Antibody Fv variants against an SCP-2 sterol transfer family protein

Target, an SCP-2 sterol transfer family protein from Candidatus Hydrogenedentes: MSEVKAFFDGLAGRVNADKIAGMNAVFQFNLDDEVFVVAIADNAVQVSEGAVEKPSIQLTMTSADFLDLVSGKLNGQTAFLTGKLKVKGDMTLALKLQSVFNIGG

Starting Fv, numbered sequentially along each chain: VH: QVQLVQSGAEVKKPGASVKVSCKASGYTFTDYLMHWVRQAPGQGLEWVGWINLKSGETFYAQKFRGRVTMTRDTSISTAYMELSRLRSDDTAVYYCARPLNPYIALLLAYWGRGTLVTVSS VL: QAVLTQPPSVSGAPGQRVTISCTGSSSNLGAGGLVHWYQQLPGTAPKLLIYGNNIRPSGVPDRFSGSKSGTSASLAITGLQAEDEADYYCQSEGNDNGAVVFGGGTQLTVL

Predicted structure:
């Protein structure tokens, strides 16, 4: 099991219900040759592997940079400014990554 | 080129409401958040909140929750900020501001010239 | 509550170097936190001066530079000129993701 897969396997247990209240969104993480999808609806989090057709937001980076991001070694805005993180989709969902997923610090 | 053109100065009495407009041009209006920032005479910058111009989602500074409403009309590329139950300490210049980049959404690169709102009895 | 503290004023003579500090906390300027700087000339709207701690937008002279260490950030102006007389604001994110926090502002006087 990759460290990236281990992060996503435990994700549903780490998400605070207050942070996802009222959210209906599909986050796709393209991490090298692995793809993880986090669907948030009805105050619940579902994690799956494999791309979906119309995610609300996609994040693309290397697995190594992703691990630095979730450990707090890499700031999300710095990653975007330096080209380590590519983002496509809803800009307000990008702002919510830290509070929902505890990413970037 | 990016332009943010704001409505003219307003004079209001305490207890009234004011609605300030910000018309955008030179870019795709709904691709960016719109921020509102105010500055009382001789004072610093105070962030009021933002609106996602595509979805209509808003996020307000705690001080203004319950008194501020941000809206938009995408057909005319115009954002609005309405402040109710005005007090004399709401006298300020109100700016709209757009981020540099959709995903560096809190970096305010382009600013309107401001709208002076004066609240006096 | 996130707070960014700036000196209320600084001054310098033409040609000198001045610095303007911006002190926060681990929640806004800790590891990976970013600081942006704005210049406001008298009677005008603020203008982006430095972003991402140390990145200078096109059109900003290279005598303006930014840095960040720990929970403190600094704007440096070398070769001080009369037109640099302005108010300067630092900015970071607040404790809530999505909130903007400005420093109280620093009035720079060129003597």
């Amino acid at each position: 099991m990759s460290e990236v897969k281990a992060f996503f396997d435990g994700l549903a247990g780490r998400v605070n219900a207050d942070k996802i209240a009222g959210m209906n969104a599909v986050f796709q993480f393209n991490l090298d040759d692995e793809v993880f999808v986090v669907a948030i609806a009805d105050n619940a989090v579902q994690v799956s592997e494999g791309a979906v057709e119309k995610p609300s937001i996609q994040l693309t980076m290397t697995s190594a940079d992703f691990l630095d991001l979730v450990s707090g070694k890499l700031n999300g805005q710095t990653a975007f400014l330096t080209g380590k993180l590519k983002v496509k989709g809803d800009m307000t969902l990008a702002l919510k990554l830290q509070s929902v997923f505890n990413i970037g610090g | 080129q990016v332009q943010l053109v704001q409505s003219g100065a307003e004079v209001k009495k305490p207890g009234a409401s004011v609605k300030v407009s910000c018309k955008a041009s030179g870019y795709t209006f709904t691709d960016y958040l719109m921020h509102w920032v105010r500055q009382a005479p001789g004072q610093g910058l105070e962030w009021v909140g933002w609106i996602n111009l595509k979805s209509g989602e808003t996020f307000y500074a705690q001080k203004f929750r319950g008194r501020v409403t941000m809206t938009r009309d995408t057909s005319i590329s115009t954002a609005y900020m309405e402040l109710s139950r005005l007090r004399s300490d709401d006298t300020a210049v109100y700016y709209c501001a757009r981020p540099l980049n959709p995903y560096i959404a809190l970096l305010l690169a382009y600013w309107g010239r401001g709208t002076l709102v004066t609240v006096s009895s | 509550q996130a707070v960014l503290t700036q000196p209320p004023s600084v001054s310098g003579a033409p040609g000198q170097r001045v610095t303007i500090s911006c002190t926060g906390s681990s929640s806004n300027l800790g590891a990976g936190g970013l600081v942006h700087w704005y210049q406001q000339l008298p009677g005008t709207a603020p203008k982006l001066l430095i972003y991402g701690n140390n990145i200078r937008p096109s059109g900003v002279p290279d005598r303006f530079s930014g840095s960040k260490s720990g929970t403190s950030a600094s704007l440096a102006i070398t070769g001080l000129q009369a037109e640099d007389e302005a108010d300067y604001y630092c900015q970071s994110e607040g404790n809530d993701n999505g909130a903007v926090v400005f420093g109280g502002g620093t009035q720079l006087t060129v003597l």

All structures and effects on binding reported here were computed, and none was measured.

Carrying heavy-chain E57R and light-chain G32A/N97G, the binder was predicted to bind less well than the parent sequence. Heavy-chain Glu57 had formed a salt bridge with target Lys96, the light-chain Gly32 backbone had hydrogen-bonded to target Asn75, and light-chain Asn97 had rested against target Gln98. The variant could not be placed reliably. Arginine may have repelled the lysine, but the changes were not separated.

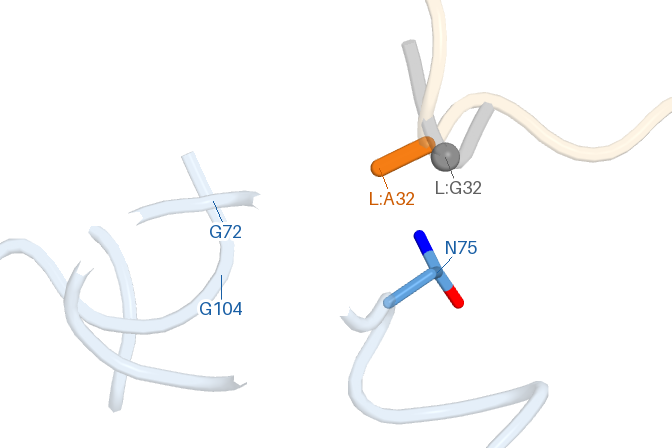
Light-chain G32A overlaid on the parent pose near target Gly72 and Asn75, with the old residue gray, the new one orange and target residues blue. Throughout, dashed lines are the polar contacts of just the one model drawn; some don't hold up in repeat predictions, and the text doesn't count them.

The light-chain G98E variant was expected to lose affinity. Gly98, in CDR-L3, had only grazed target Leu95, and glutamate yielded no dependable model. A long, charged side chain may have been a poor neighbor for that leucine.

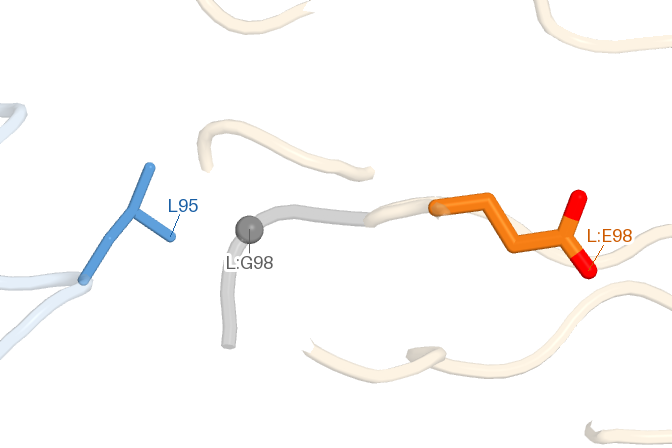
Light-chain G98E overlaid on the parent pose, with target Leu95.

For heavy-chain P102W/Y103Q/A105Y, the computed interface was worse than the parent's. In CDR-H3, Tyr103 had packed against target Phe80, Val87, Lys88, Gly89 and Met91 and hydrogen-bonded to the Gly89 backbone. Heavy-chain Pro102 had brushed target Met91, and Ala105 had met target Leu95. No convincing complex emerged, perhaps because glutamine could not replace the broad ring or because two new aromatics crowded the loop.

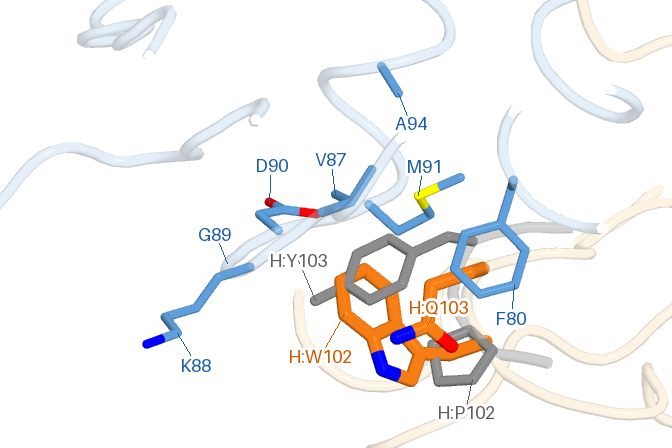
Heavy-chain P102W/Y103Q with target Phe80, Val87, Gly89 and Met91.

The variant with heavy-chain Y32V/L33G and light-chain L34F was modelled as a weaker binder, with an uncertain orientation. Heavy-chain Leu33 had leaned on target Met91, which neighboring Tyr32 only skimmed, while light-chain Leu34 had packed against target Gln77. Glycine removed a hydrophobic side chain, one plausible cost among the three changes.

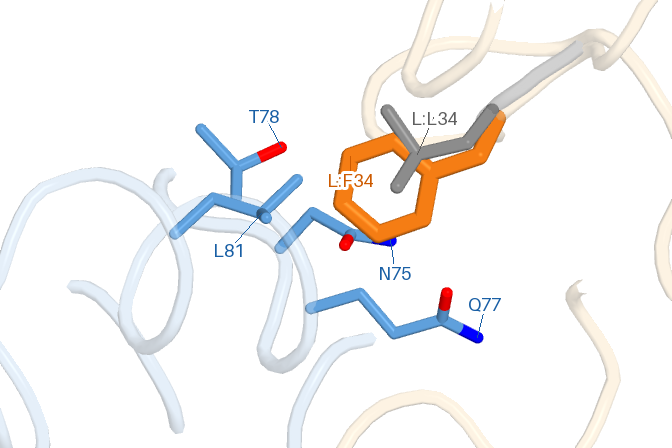
Light-chain L34F overlaid on the parent pose, with target Asn75, Gln77, Thr78 and Leu81.

With light-chain L34Q alone, predicted binding was impaired. The leucine against target Gln77 became a polar residue of similar size, and the complex could not be modelled with confidence. This suggested that CDR-L1 needed a nonpolar surface here, even opposite a polar residue.

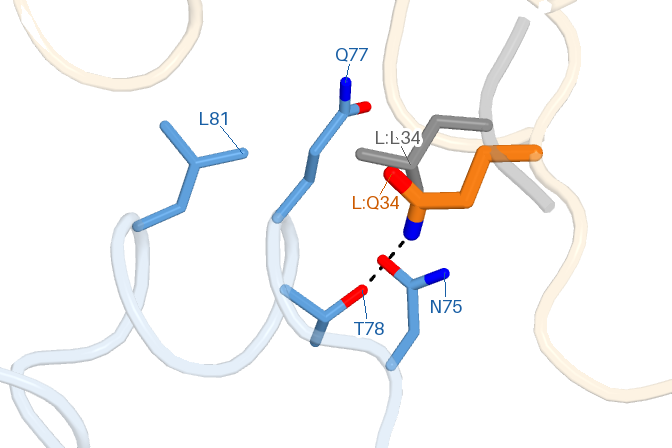
Light-chain L34Q with target Asn75, Gln77, Thr78 and Leu81.

The heavy-chain T30Y/L33K/E57T variant was predicted to lose affinity. Thr30 had scarcely reached target Met91, whereas Leu33 had packed against it and Glu57 had paired with target Lys96. Without a trustworthy structure, a charge beside the methionine and loss of the salt bridge both remained possible causes.

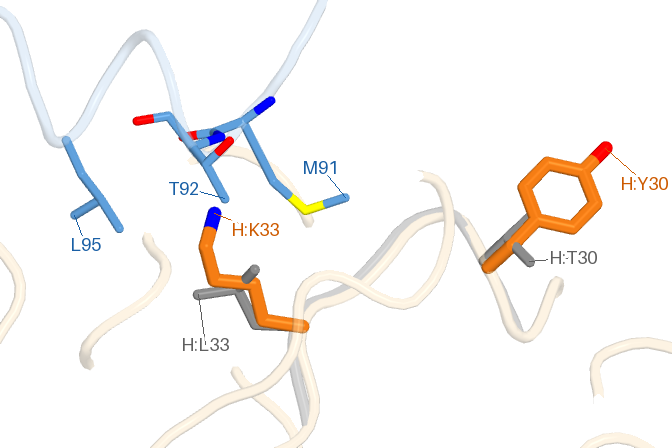
Heavy-chain T30Y/L33K overlaid on the parent pose, with target Met91, Thr92 and Leu95.

The computed interface for light-chain G32D fell below that of the parent sequence. Glycine had bonded to target Asn75 through its backbone, and aspartate gave no settled binding mode. A carboxylate may have been unwelcome near the backbone of target Gly72.

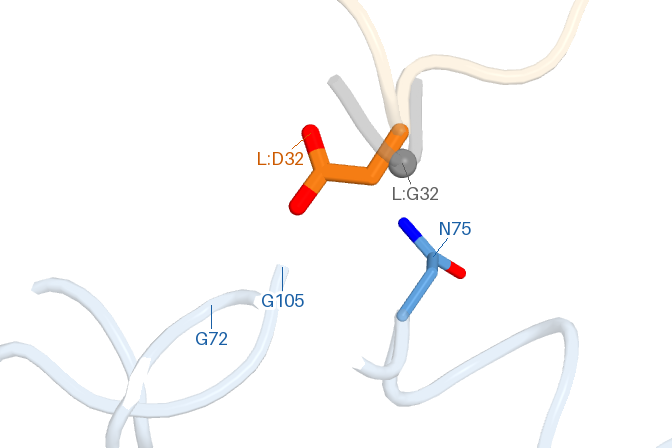
Light-chain G32D with target Gly72 and Asn75.

The variant combining heavy-chain Y32A/P102D with light-chain G98R was a weaker binder in the prediction. Both heavy-chain residues had lain at the fringe of target Met91, and light-chain Gly98 at the fringe of target Leu95. Those faint contacts did not explain the loss, and no reliable new ones could be assigned.

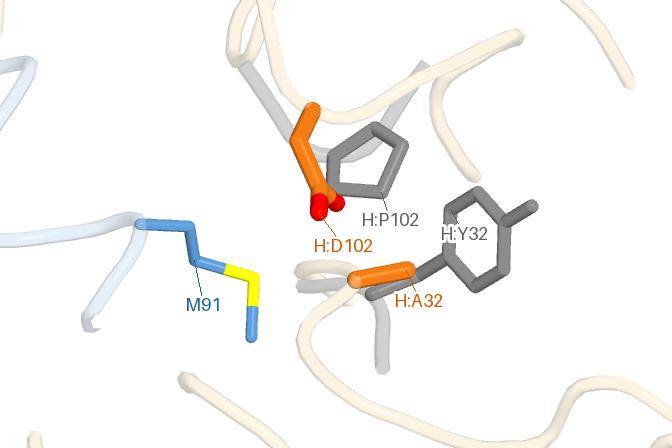
Heavy-chain Y32A/P102D overlaid on the parent pose, with target Met91.

Carrying heavy-chain Y32F and light-chain L34T/E93T, the binder was expected to bind less well. Heavy-chain Tyr32 had been marginal to target Met91, but light-chain Leu34 and Glu93 had held target Gln77 by packing and a hydrogen bond, respectively. The shorter threonines may not have reached it, although the placement was too uncertain to tell.

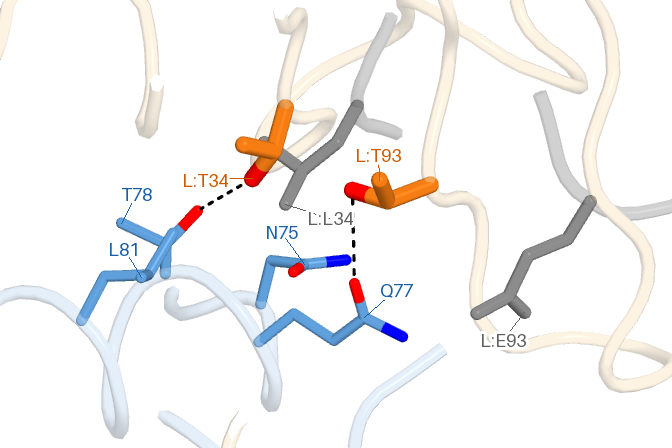
Light-chain L34T/E93T with target Asn75, Gln77, Thr78 and Leu81.

The variant with heavy-chain N52G and light-chain G32K/N97L lost predicted affinity. Glycine removed the heavy-chain Asn52 side chain that had hydrogen-bonded to target Thr92, while the light-chain changes altered the partners of target Asn75 and Gln98. No credible complex resulted, and no single change could be blamed.

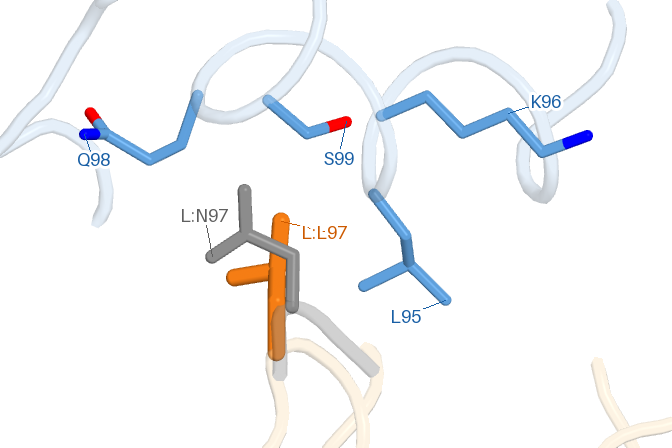
Light-chain N97L with target Leu95, Lys96, Gln98 and Ser99.

For heavy-chain N101H/I104L with light-chain G32N, the computed interface was far better than the parent's. Heavy-chain His101 kept the packing against target Phe80, and heavy-chain Leu104 added target Gln77 to isoleucine's contacts with Phe80 and Leu81. Light-chain Asn32 retained the backbone bond to target Asn75, packed against that residue and gained a hydrogen bond to the target Gly72 backbone. Unlike aspartate, asparagine can donate a side-chain hydrogen bond to a carbonyl, which may have helped, though no change was isolated. All three entered the parent sequence.

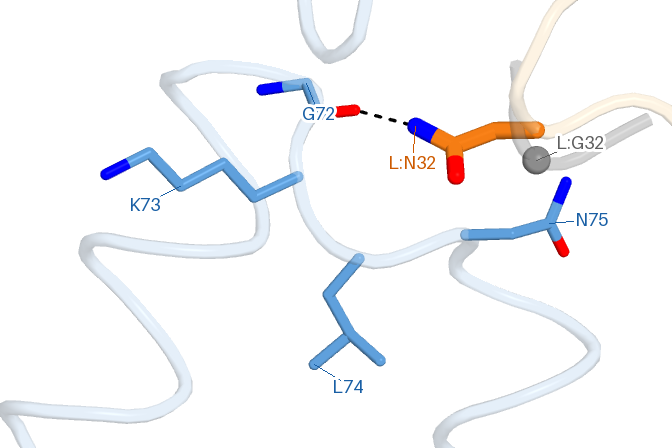
Light-chain G32N with target Gly72, Lys73, Leu74 and Asn75.

The light-chain G98A variant was predicted to bind about as well as the new parent sequence. Glycine's glancing contact with target Leu95 gave way to no consistent contact, and light-chain Tyr51 lost its packing against target Leu81. A small, neutral side chain appeared tolerable, but the change was not kept.

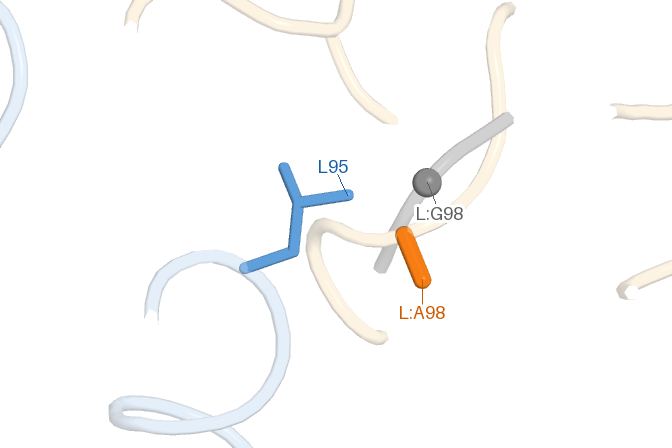
Light-chain G98A with target Leu95.

With heavy-chain D31F/N52L and light-chain L34N, modelled binding was severely impaired, and no dependable arrangement was found. Heavy-chain Asp31 had hardly met target Met91. The likelier costs were losing the hydrogen bond from heavy-chain Asn52 to target Thr92 and losing light-chain Leu34, which by then lay against both target Asn75 and Gln77.

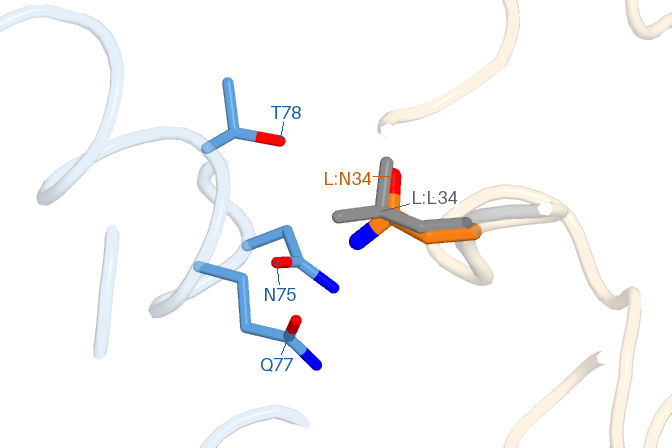
Light-chain L34N overlaid on the parent pose, with target Asn75, Gln77 and Thr78.

The light-chain N97D variant was predicted to gain affinity. In the parent sequence, Asn97 had hydrogen-bonded to the backbone of target Leu95. Aspartate instead packed against target Ser99 and bonded to both its backbone and side chain. A carboxylate can accept hydrogen bonds from a backbone NH and a hydroxyl together, which probably suited this site. The change was carried forward.

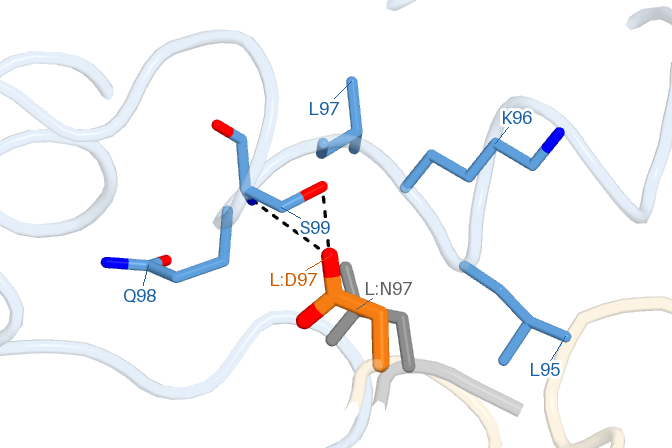
Light-chain N97D with target Leu95 through Ser99.

The computed interface for heavy-chain L33H was far worse than that of the parent sequence. Leucine had packed against target Met91, whereas histidine lay against target Thr92 and Leu95. Heavy-chain Trp50 and Glu57 lost their packing against target Thr92, and heavy-chain Tyr103 lost its bond to the target Gly89 backbone. New contacts, including a salt bridge from heavy-chain Lys54 to target Asp90 and packing of heavy-chain His101 against target Met91, did not compensate. The polar ring appeared to have disturbed the surrounding fit.

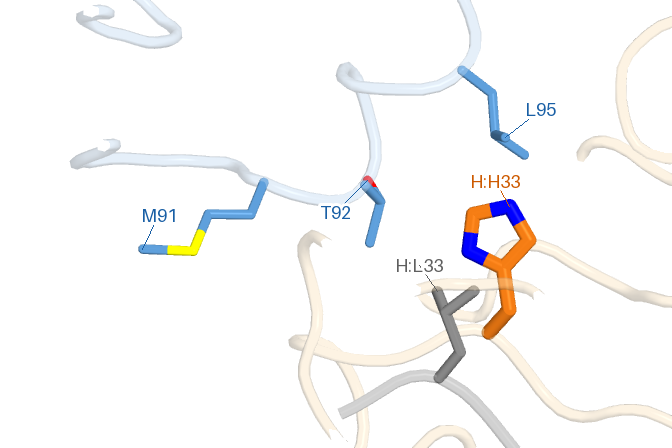
Heavy-chain L33H with target Met91, Thr92 and Leu95.

The variant with heavy-chain N52D/H101L and light-chain E93Q was modelled as a much weaker binder. Heavy-chain Asn52 and light-chain Glu93 had hydrogen-bonded to target Thr92 and Gln77, respectively, and heavy-chain His101 had rested on target Phe80. Exchanging amides and acids may have mismatched donors and acceptors, or the lost ring may have mattered. The structure was too uncertain to decide.

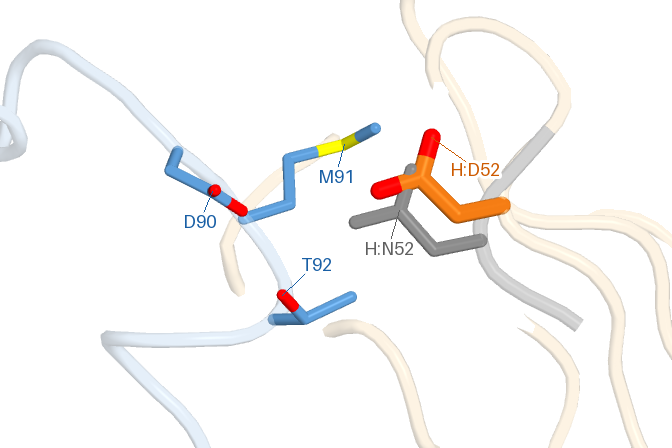
Heavy-chain N52D with target Asp90, Met91 and Thr92.

The best design carried heavy-chain N101H/I104L and light-chain G32N/N97D. It was predicted to bind far better than the starting Fv, with moderate confidence in its modelled interface.

Best design: VH: QVQLVQSGAEVKKPGASVKVSCKASGYTFTDYLMHWVRQAPGQGLEWVGWINLKSGETFYAQKFRGRVTMTRDTSISTAYMELSRLRSDDTAVYYCARPLHPYLALLLAYWGRGTLVTVSS VL: QAVLTQPPSVSGAPGQRVTISCTGSSSNLGANGLVHWYQQLPGTAPKLLIYGNNIRPSGVPDRFSGSKSGTSASLAITGLQAEDEADYYCQSEGNDDGAVVFGGGTQLTVL

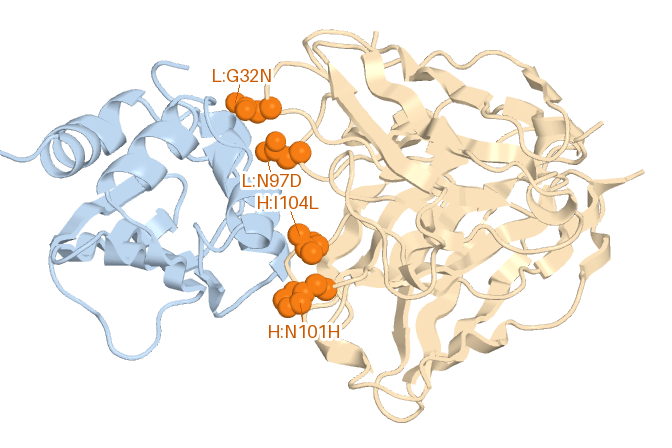
The final complex, with the target pale blue, the binder pale orange and side chains that differ from the start as orange spheres.

Overall, the predictions favored a largely hydrophobic and aromatic heavy-chain center: Leu33 against target Met91, Trp50, Ala105 and Leu106 around target Leu95, and His101, Tyr103 and Leu104 around target Phe80, with the tyrosine also bonding to the target Gly89 backbone. Light-chain Leu34 and Tyr51 extended the packing to target Gln77 and Leu81. Around this center they favored matched polar partners: amides at heavy-chain 52 for target Thr92 and light-chain 32 for the target Gly72 backbone, and carboxylates at heavy-chain 57, light-chain 93 and light-chain 97 for target Lys96, Gln77 and Ser99, respectively. Several of these preferences rested only on modelled contacts or combined changes. Single changes argued most directly for aspartate at light-chain 97, and for avoiding polar replacements of heavy-chain Leu33 or light-chain Leu34 and acidic residues at light-chain 32 or 98.